# Antibody mutations against an Immunity protein 35 domain-containing protein

The surface this antibody Fv covers on its target, an Immunity protein 35 domain-containing protein, spans strands, helices and the loops between them. All structures and binding outcomes described here come from computation, and none has been measured.

Target sequence: MLFQDAYEAAQRYLDEHMRSTHKMEIVVASCAEYPGAWVFGYNTRRFLADGDLMATLVGNGPVVVPKDGGAIYLGSSASPIADQLA

Starting design: VH: QVQLQQSGPRLVRPSQTLSLTCAISGDSVSSTNSAWSWIRQSPSRGLEWLGRTLYRSRWLDDYAVSVKSRITVNPDTSRNQFTLQLNSVTPEDTALYYCARMNFDTIHPMLAFDYWGQGTLVTVSS VL: QSALTQPASVSGSPGQSITISCTGTSSDIGRFDLVSWYQQHPDKAPKVLLYEVSKRASGVSSRFSGSKSGNTASLTISGLQAEDQADYHCSSFSPSDWKVFGGGTKLTVL

Co-folded model of the target and the binder:
Amino acid sequence: MLFQDAYEAAQRYLDEHMRSTHKMEIVVASCAEYPGAWVFGYNTRRFLADGDLMATLVGNGPVVVPKDGGAIYLGSSASPIADQLA
Amino acid sequence: QVQLQQSGPRLVRPSQTLSLTCAISGDSVSSTNSAWSWIRQSPSRGLEWLGRTLYRSRWLDDYAVSVKSRITVNPDTSRNQFTLQLNSVTPEDTALYYCARMNFDTIHPMLAFDYWGQGTLVTVSS
Amino acid sequence: QSALTQPASVSGSPGQSITISCTGTSSDIGRFDLVSWYQQHPDKAPKVLLYEVSKRASGVSSRFSGSKSGNTASLTISGLQAEDQADYHCSSFSPSDWKVFGGGTKLTVL
Repeated sequence: MLFQDAYEAAQRYLDEHMRSTHKMEIVVASCAEYPGAWVFGYNTRRFLADGDLMATLVGNGPVVVPKDGGAIYLGSSASPIADQLA
Repeated sequence: QVQLQQSGPRLVRPSQTLSLTCAISGDSVSSTNSAWSWIRQSPSRGLEWLGRTLYRSRWLDDYAVSVKSRITVNPDTSRNQFTLQLNSVTPEDTALYYCARMNFDTIHPMLAFDYWGQGTLVTVSS
Repeated sequence: QSALTQPASVSGSPGQSITISCTGTSSDIGRFDLVSWYQQHPDKAPKVLLYEVSKRASGVSSRFSGSKSGNTASLTISGLQAEDQADYHCSSFSPSDWKVFGGGTKLTVL
């Protein structure tokens, strides 16, 4: 799976599950590659660009895109994602 | 490991400016995953957040209402440090001053002060 | 003004459980799940124990747990040990100031 395919899949996931219910613009903020998955961090543009802490998402786990074509899911925010993927 | 090392004078006269420095190792003052704060502690008020700076394509500052007219927090990327300036001090500014990091990692946001300086007790007296 | 209210002191015997409360308002603790707790031994800087109400910082014993109900957050220490004798501070985000703190609680281990 190429990075671009994973990125587009993560964006579609955010459109379907996050952006449809939130008032503020949500953007992908980071990407990390793991042996079996791509992992995407996200938050609001106001938090990321303007430093507005009141705009932050809380408890949002990252978007996990399995390289084998498995279902996209949210990781837990309670532990490092590397431990969850091991 | 992130470490915060404080320096600055321990005695300041009323009406003068209190200046403290926080040197950072193990992280960058310009890291987009971190915000850099000053917090003070006194017997009468406990812990009190004073202000912070953070970097998002530009430096973004915010200050507590109680000190907003007198405070500046300045980053220094060349020395990897940040400073507190508190103008026109009075004896009520006597406190133990800490610098601290708040972690904003977008994958695992902690949103708490995870590293603190050792503290500097500042006395404001004539 | 301290925005969050904590008891001034609590005490317990080794092996017991104790709970420290932190009460705010619907604008801070009641609005956000962003309560954090700090332990401070004498002459030391605070050390983060919990964040996001109940999540333990790295290396923090599972004897420390946190919860929230309405405008009140709680820190519970189980299996109390002599080394737990310290000051404990709660903190939350506030609309007017980034972080507000409780007045602190002195825990004495008998």

Numbering is sequential along each chain, and the binder's chains are VH and VL. Each step mutates the reference, meaning the best design so far.

## Step 1: VH H108D

Q: Is the VH H108D variant predicted to bind more strongly?

A: Yes, it appears to, and it becomes the reference. The starting design has no reliable pose, whereas Asp108 in CDR-H3 rests against target Pro80 and Ile81 and hydrogen-bonds to the Ile81 backbone. A carboxylate plausibly suits the exposed amide where a helix begins.

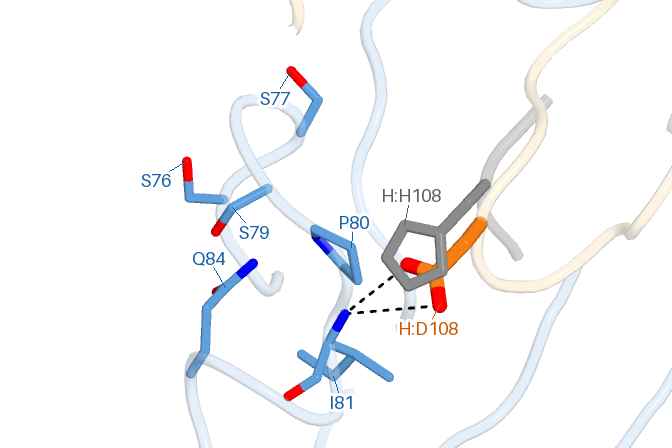
VH H108D, with the old side chain gray, the new one orange, and target residues including Pro80 and Ile81 blue. Here and below, any dashes link polar atoms that lie close in one sampled model; the discussion ignores those that don't recur across predictions.

## Step 2: VH T106D/D108H

Q: Verdict on VH T106D/D108H?

A: Predicted to be highly detrimental. In the reference, VH Thr106 touches target Ala29 and Gly41 and hydrogen-bonds to Ser30, while VH Asp108 holds the target's Ile81 backbone. With both replaced, the binder cannot be placed confidently, and the blame cannot be divided.

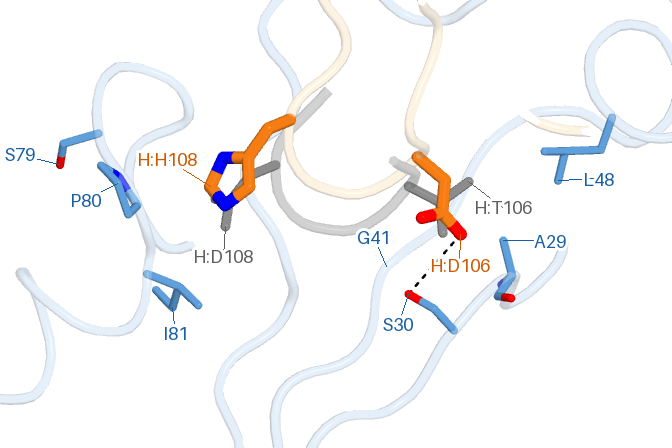
VH T106D/D108H with target Ala29, Ser30, Gly41, Pro80 and Ile81.

## Step 3: VH F104L

Q: True or false: VH F104L is expected to outperform the reference.

A: True, by a large margin, and it is carried forward. Phe104 in CDR-H3 contacts only target Phe47; leucine reaches Leu53 too. VH Leu54 and Leu111 gain target Leu53 and Thr56 respectively, while VL Arg31 leaves target Met54. The smaller side chain may let this hydrophobic patch fit more closely.

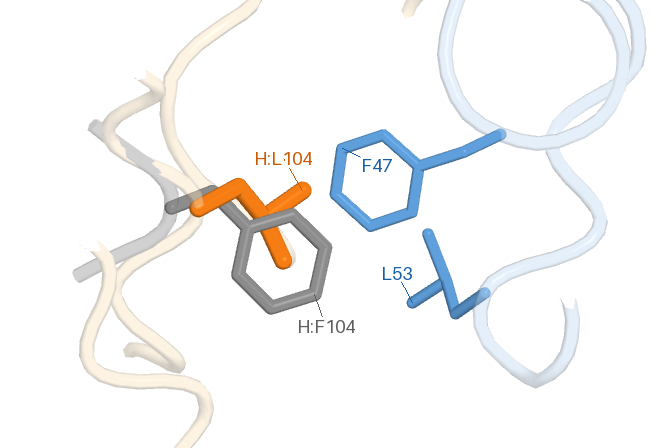
VH F104L with target Phe47 and Leu53.

## Step 4: VL K55N

Q: Which bin fits VL K55N: stronger binder, weaker binder or no change?

A: No predicted change, so the reference stays. Lys55 in CDR-L2 touches and hydrogen-bonds to target Ser77, whereas asparagine leans on Ala78. VH Ile107 also picks up target Ser30. The lysine's hydrogen bonds seem dispensable.

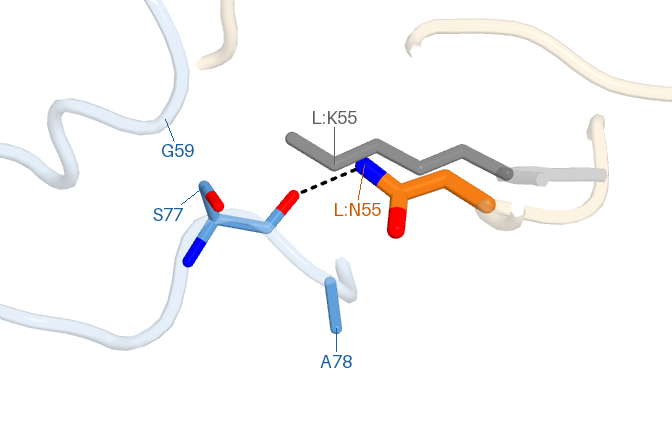
VL K55N with target Gly59, Ser77 and Ala78.

## Step 5: VL L34K

Q: VL L34K: good idea or bad idea for binding?

A: Bad idea; predicted binding drops sharply. Leu34 in CDR-L1 lies against target Val58, and the lysine variant has no dependable pose. Burying a charge beside valine is probably costly.

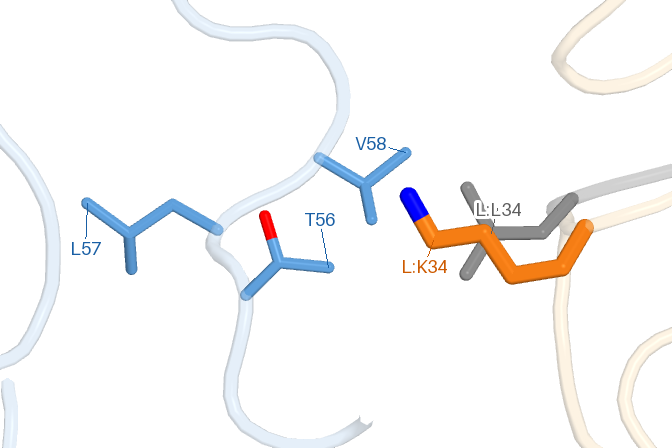
VL L34K, overlaid on the reference pose, with target Thr56, Leu57 and Val58.

## Step 6: VH I107H

Q: Is VH I107H predicted to strengthen binding?

A: No, it appears to weaken it greatly. Ile107 in CDR-H3 nestles among target Ala32, Val39, Pro62 and Ile81. With histidine, no convincing pose emerges, suggesting that a polar ring fits this nonpolar pocket poorly.

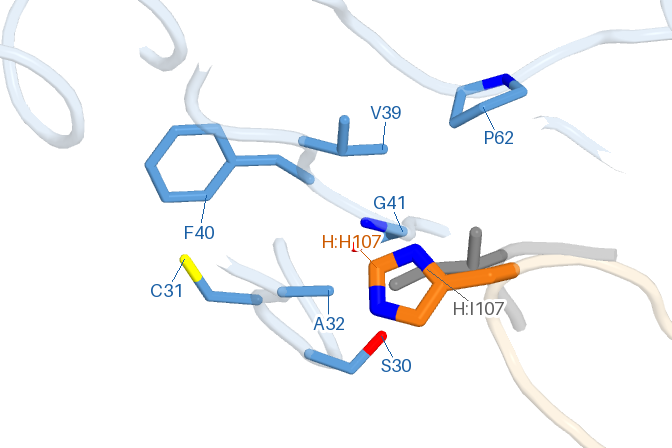
VH I107H, overlaid on the reference pose, with target Ala32, Val39 and Pro62.

## Step 7: VH T106I

Q: Verdict on VH T106I?

A: Detrimental, as modelled. Isoleucine keeps threonine's contacts with target Ala29 and Gly41 and adds packing against Ser30, Tyr42 and Leu48, but loses the Ser30 hydrogen bond. The small hydroxyl side chain seems worth more than extra bulk.

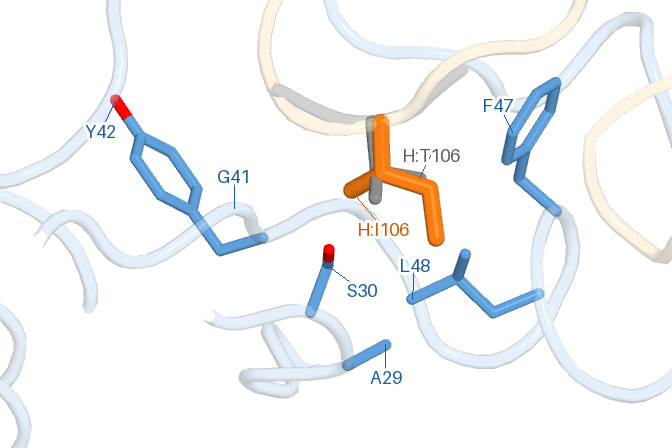
VH T106I with target Ala29, Ser30, Gly41, Tyr42 and Leu48.

## Step 8: VL S94V

Q: True or false: VL S94V would beat the reference in predicted binding.

A: False, the two would roughly tie, and serine stays. At this CDR-L3 position, either residue only grazes target Met54, which probably leaves little to gain or lose.

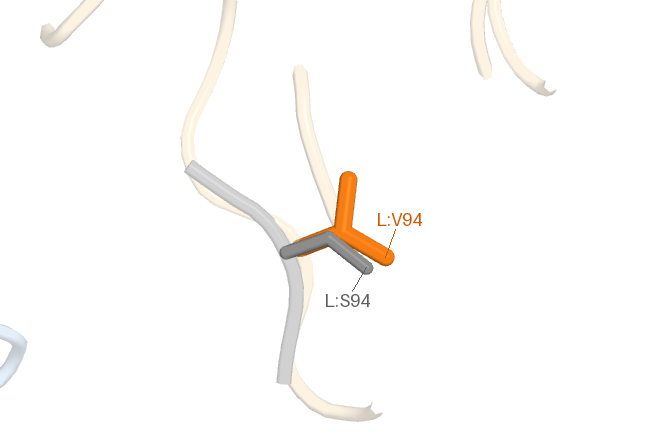
VL S94V, with no target residue near enough to draw.

## Step 9: VL K55N/F93A

Q: Which bin fits VL K55N/F93A: stronger, weaker or unchanged?

A: A stronger predicted binder, and both mutations join the reference. Asn55 again trades target Ser77 for Ala78. In CDR-L3, Phe93 touches target Met54, whereas alanine meets Leu53.

VL Trp98 gains a hydrogen bond to the target's Gly51 backbone, and VH Leu60 and Ile107 reach target Asp50 and Ser30 respectively. Meanwhile, VH Leu54 leaves target Leu53, and VH Leu104 leaves target Phe47 and Leu53. Since K55N alone is neutral, the gain likely depends on F93A, perhaps because removing the ring lets nearby loops resettle.

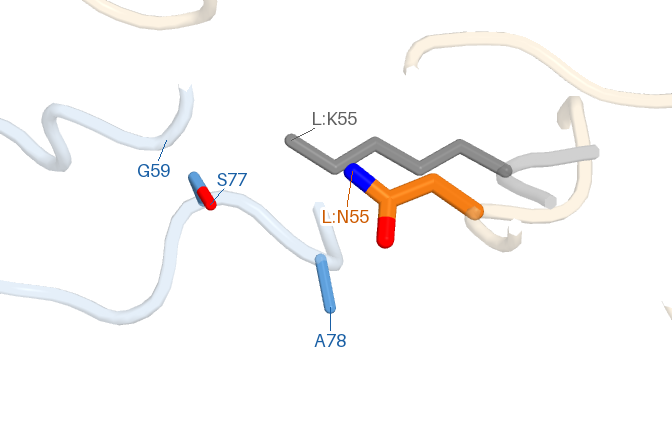
VL K55N beside target Gly59, Ser77 and Ala78.

## Step 10: VL W98V

Q: VL W98V: good idea or bad idea?

A: Bad idea; computed binding falls. Like tryptophan, valine at this CDR-L3 position contacts target Leu53, but its side chain cannot hydrogen-bond to the Gly51 backbone. VH Arg52 bonds there instead, apparently without making up the loss.

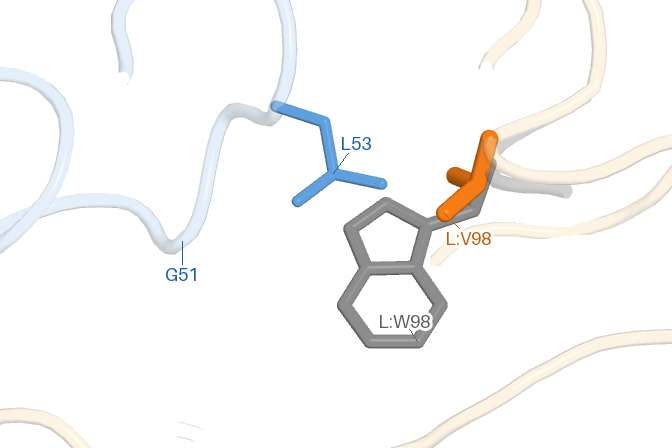
VL W98V with target Gly51 and Leu53.

## Step 11: VH D108H

Q: Is the VH D108H variant predicted to bind more strongly?

A: No, it appears far weaker. Histidine touches target Ser79 and Pro80 and hydrogen-bonds to the Ser77 backbone, giving up aspartate's packing and hydrogen bond at Ile81. VH Ile107 also loses target Ser30. This mirrors step 1 and supports the Ile81 backbone as an anchor point.

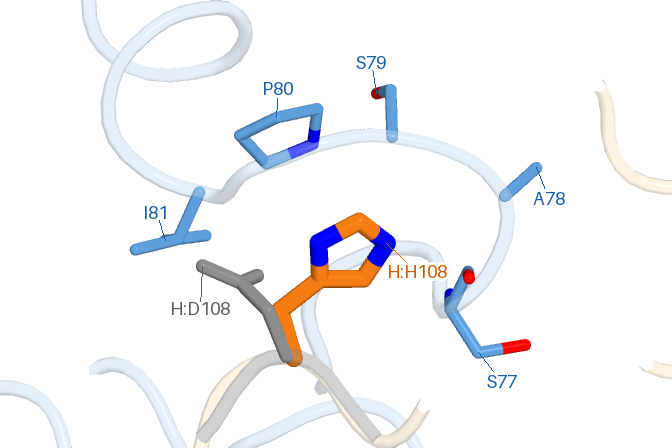
VH D108H with target Ser77, Ser79, Pro80 and Ile81.

## Step 12: VH R56G

Q: Verdict on VH R56G?

A: Neutral in the prediction, so arginine stays. Arg56 in CDR-H2 hydrogen-bonds to the target's Leu48 backbone, while glycine merely brushes Leu48 and Ala49. New hydrogen bonds may compensate: VH Arg52 reaches the backbone of target Gly51, and VH Ser57 that of target Ala49.

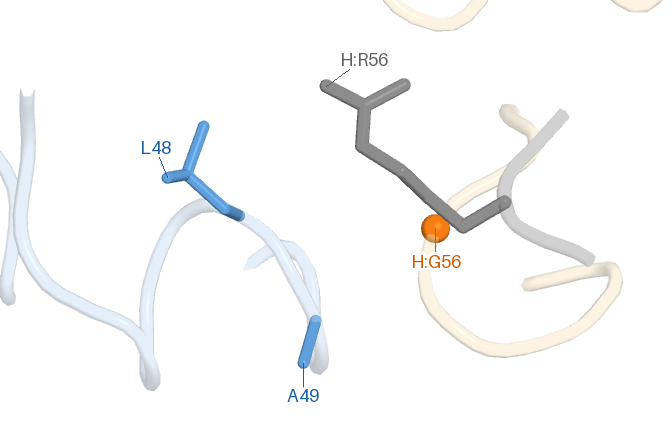
VH R56G with target Leu48 and Ala49.

## Step 13: VL W98Y

Q: True or false: VL W98Y is expected to outperform the reference.

A: False, it is expected to underperform. Tyrosine keeps target Leu53 but misses the Gly51 hydrogen bond, although VL Arg31 gains target Met54. Valine loses the same bond, so the placement of tryptophan's ring NH probably matters.

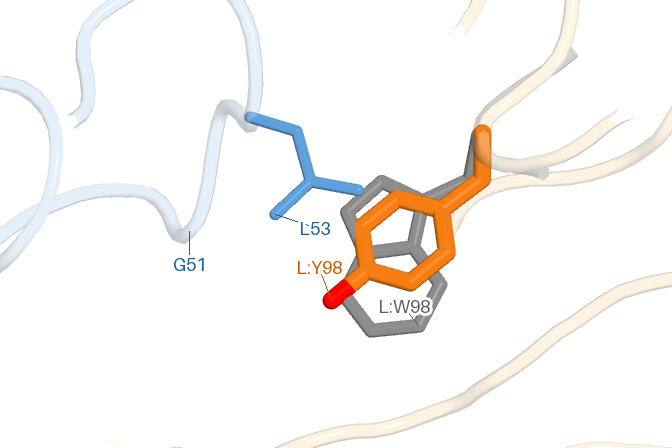
VL W98Y with target Gly51 and Leu53.

## Step 14: VH D108G / VL L34P

Q: Which bin fits VH D108G / VL L34P: stronger, weaker or unchanged?

A: A much weaker predicted binder. Glycine gives up target Pro80 and Ile81 and only skims Asn60 and Ser77; proline retains leucine's contact with target Val58. The binder shifts, separating VH Thr106 from target Ser30 and Gly41, and VH Ile107 from Ser30. VH Arg52 and Leu54 gain target Leu53, and VH Leu104 regains target Phe47. Losing aspartate is a plausible cause, but proline may contribute.

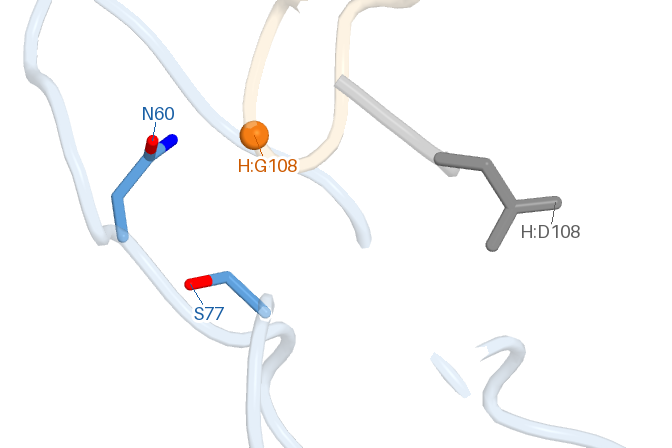
VH D108G, with the reference overlaid on the new pose, beside target Asn60 and Ser77.

## Step 15: VH I107M / VL S94L

Q: VH I107M / VL S94L: good idea or bad idea?

A: Bad idea; modelled binding drops steeply. Methionine occupies isoleucine's pocket, exchanging target Ala32 for Phe40, while VL Leu94, like serine, hardly reaches target Met54. VH Asp108, VL Ala93 and VL Pro95 lose their packing against target Ile81, Leu53 and Met54 respectively, though VH Arg52, Leu54 and Leu104 gain the same contacts as in step 14. The longer methionine may displace the binder, but neither mutation is tested alone.

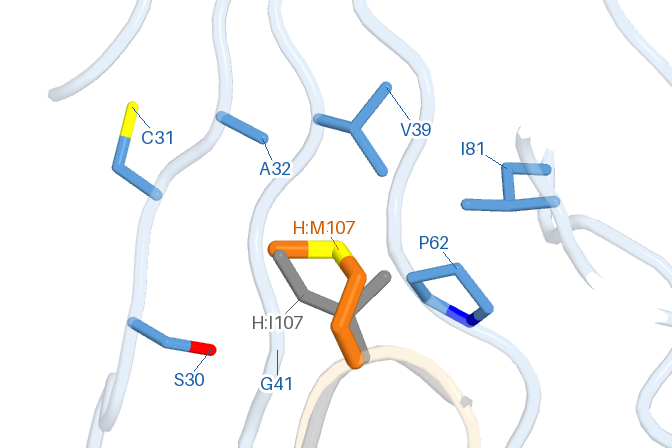
VH I107M with target Ala32, Val39, Pro62 and Ile81.

## Step 16: VH L54T / VL R31A

Q: Is VH L54T / VL R31A predicted to strengthen binding?

A: No, it appears to weaken it greatly. Leu54 in CDR-H2 and Arg31 in CDR-L1 only graze target Gly51 and Met54 respectively, and their replacements make no lasting contact. VH Leu111 gains target Phe47, and VL Asn55 loses target Ala78. These small changes do not explain so large a drop.

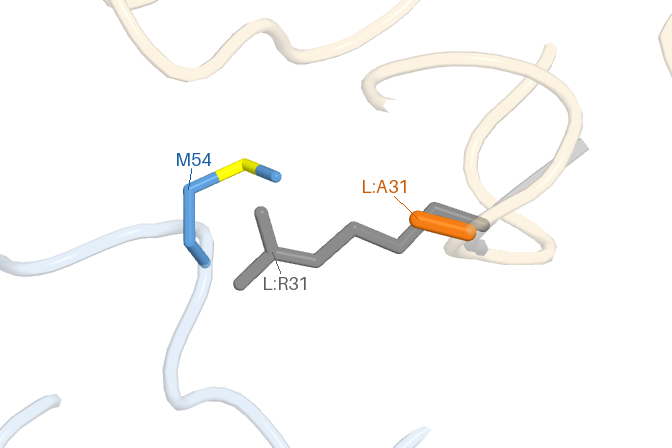
VL R31A with target Met54.

## What this target wants from a binder

The best design comes from step 9 and carries VH F104L/H108D and VL K55N/F93A. It is predicted to bind far better than the start, with a confidently modelled interface.

Final design: VH: QVQLQQSGPRLVRPSQTLSLTCAISGDSVSSTNSAWSWIRQSPSRGLEWLGRTLYRSRWLDDYAVSVKSRITVNPDTSRNQFTLQLNSVTPEDTALYYCARMNLDTIDPMLAFDYWGQGTLVTVSS VL: QSALTQPASVSGSPGQSITISCTGTSSDIGRFDLVSWYQQHPDKAPKVLLYEVSNRASGVSSRFSGSKSGNTASLTISGLQAEDQADYHCSSASPSDWKVFGGGTKLTVL

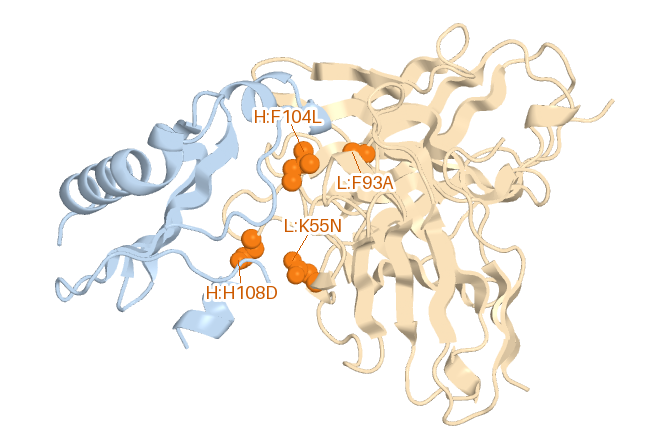
The final complex, with the target pale blue, the binder pale orange and side chains that differ from the start as orange spheres.

The predictions favor an interface built around CDR-H3: a small hydroxyl side chain, VH Thr106, at target Ser30; a branched hydrophobic one, VH Ile107, in the pocket around target Val39; and a carboxylate, VH Asp108, at the target's Ile81 backbone. Leucine is preferred to phenylalanine at VH 104.

In VL, they favor nonpolar Leu34 against target Val58, small Ala93 beside target Leu53, and Trp98 bonding to the target's Gly51 backbone. VH 56, VL 55 and VL 94 tolerate the single mutations tried.

They disfavor histidine at VH 107 or 108, isoleucine at VH 106, lysine at VL 34, and valine or tyrosine at VL 98. They also penalize the pairs in steps 2, 14, 15 and 16, including one that shortens residues with almost no target contact.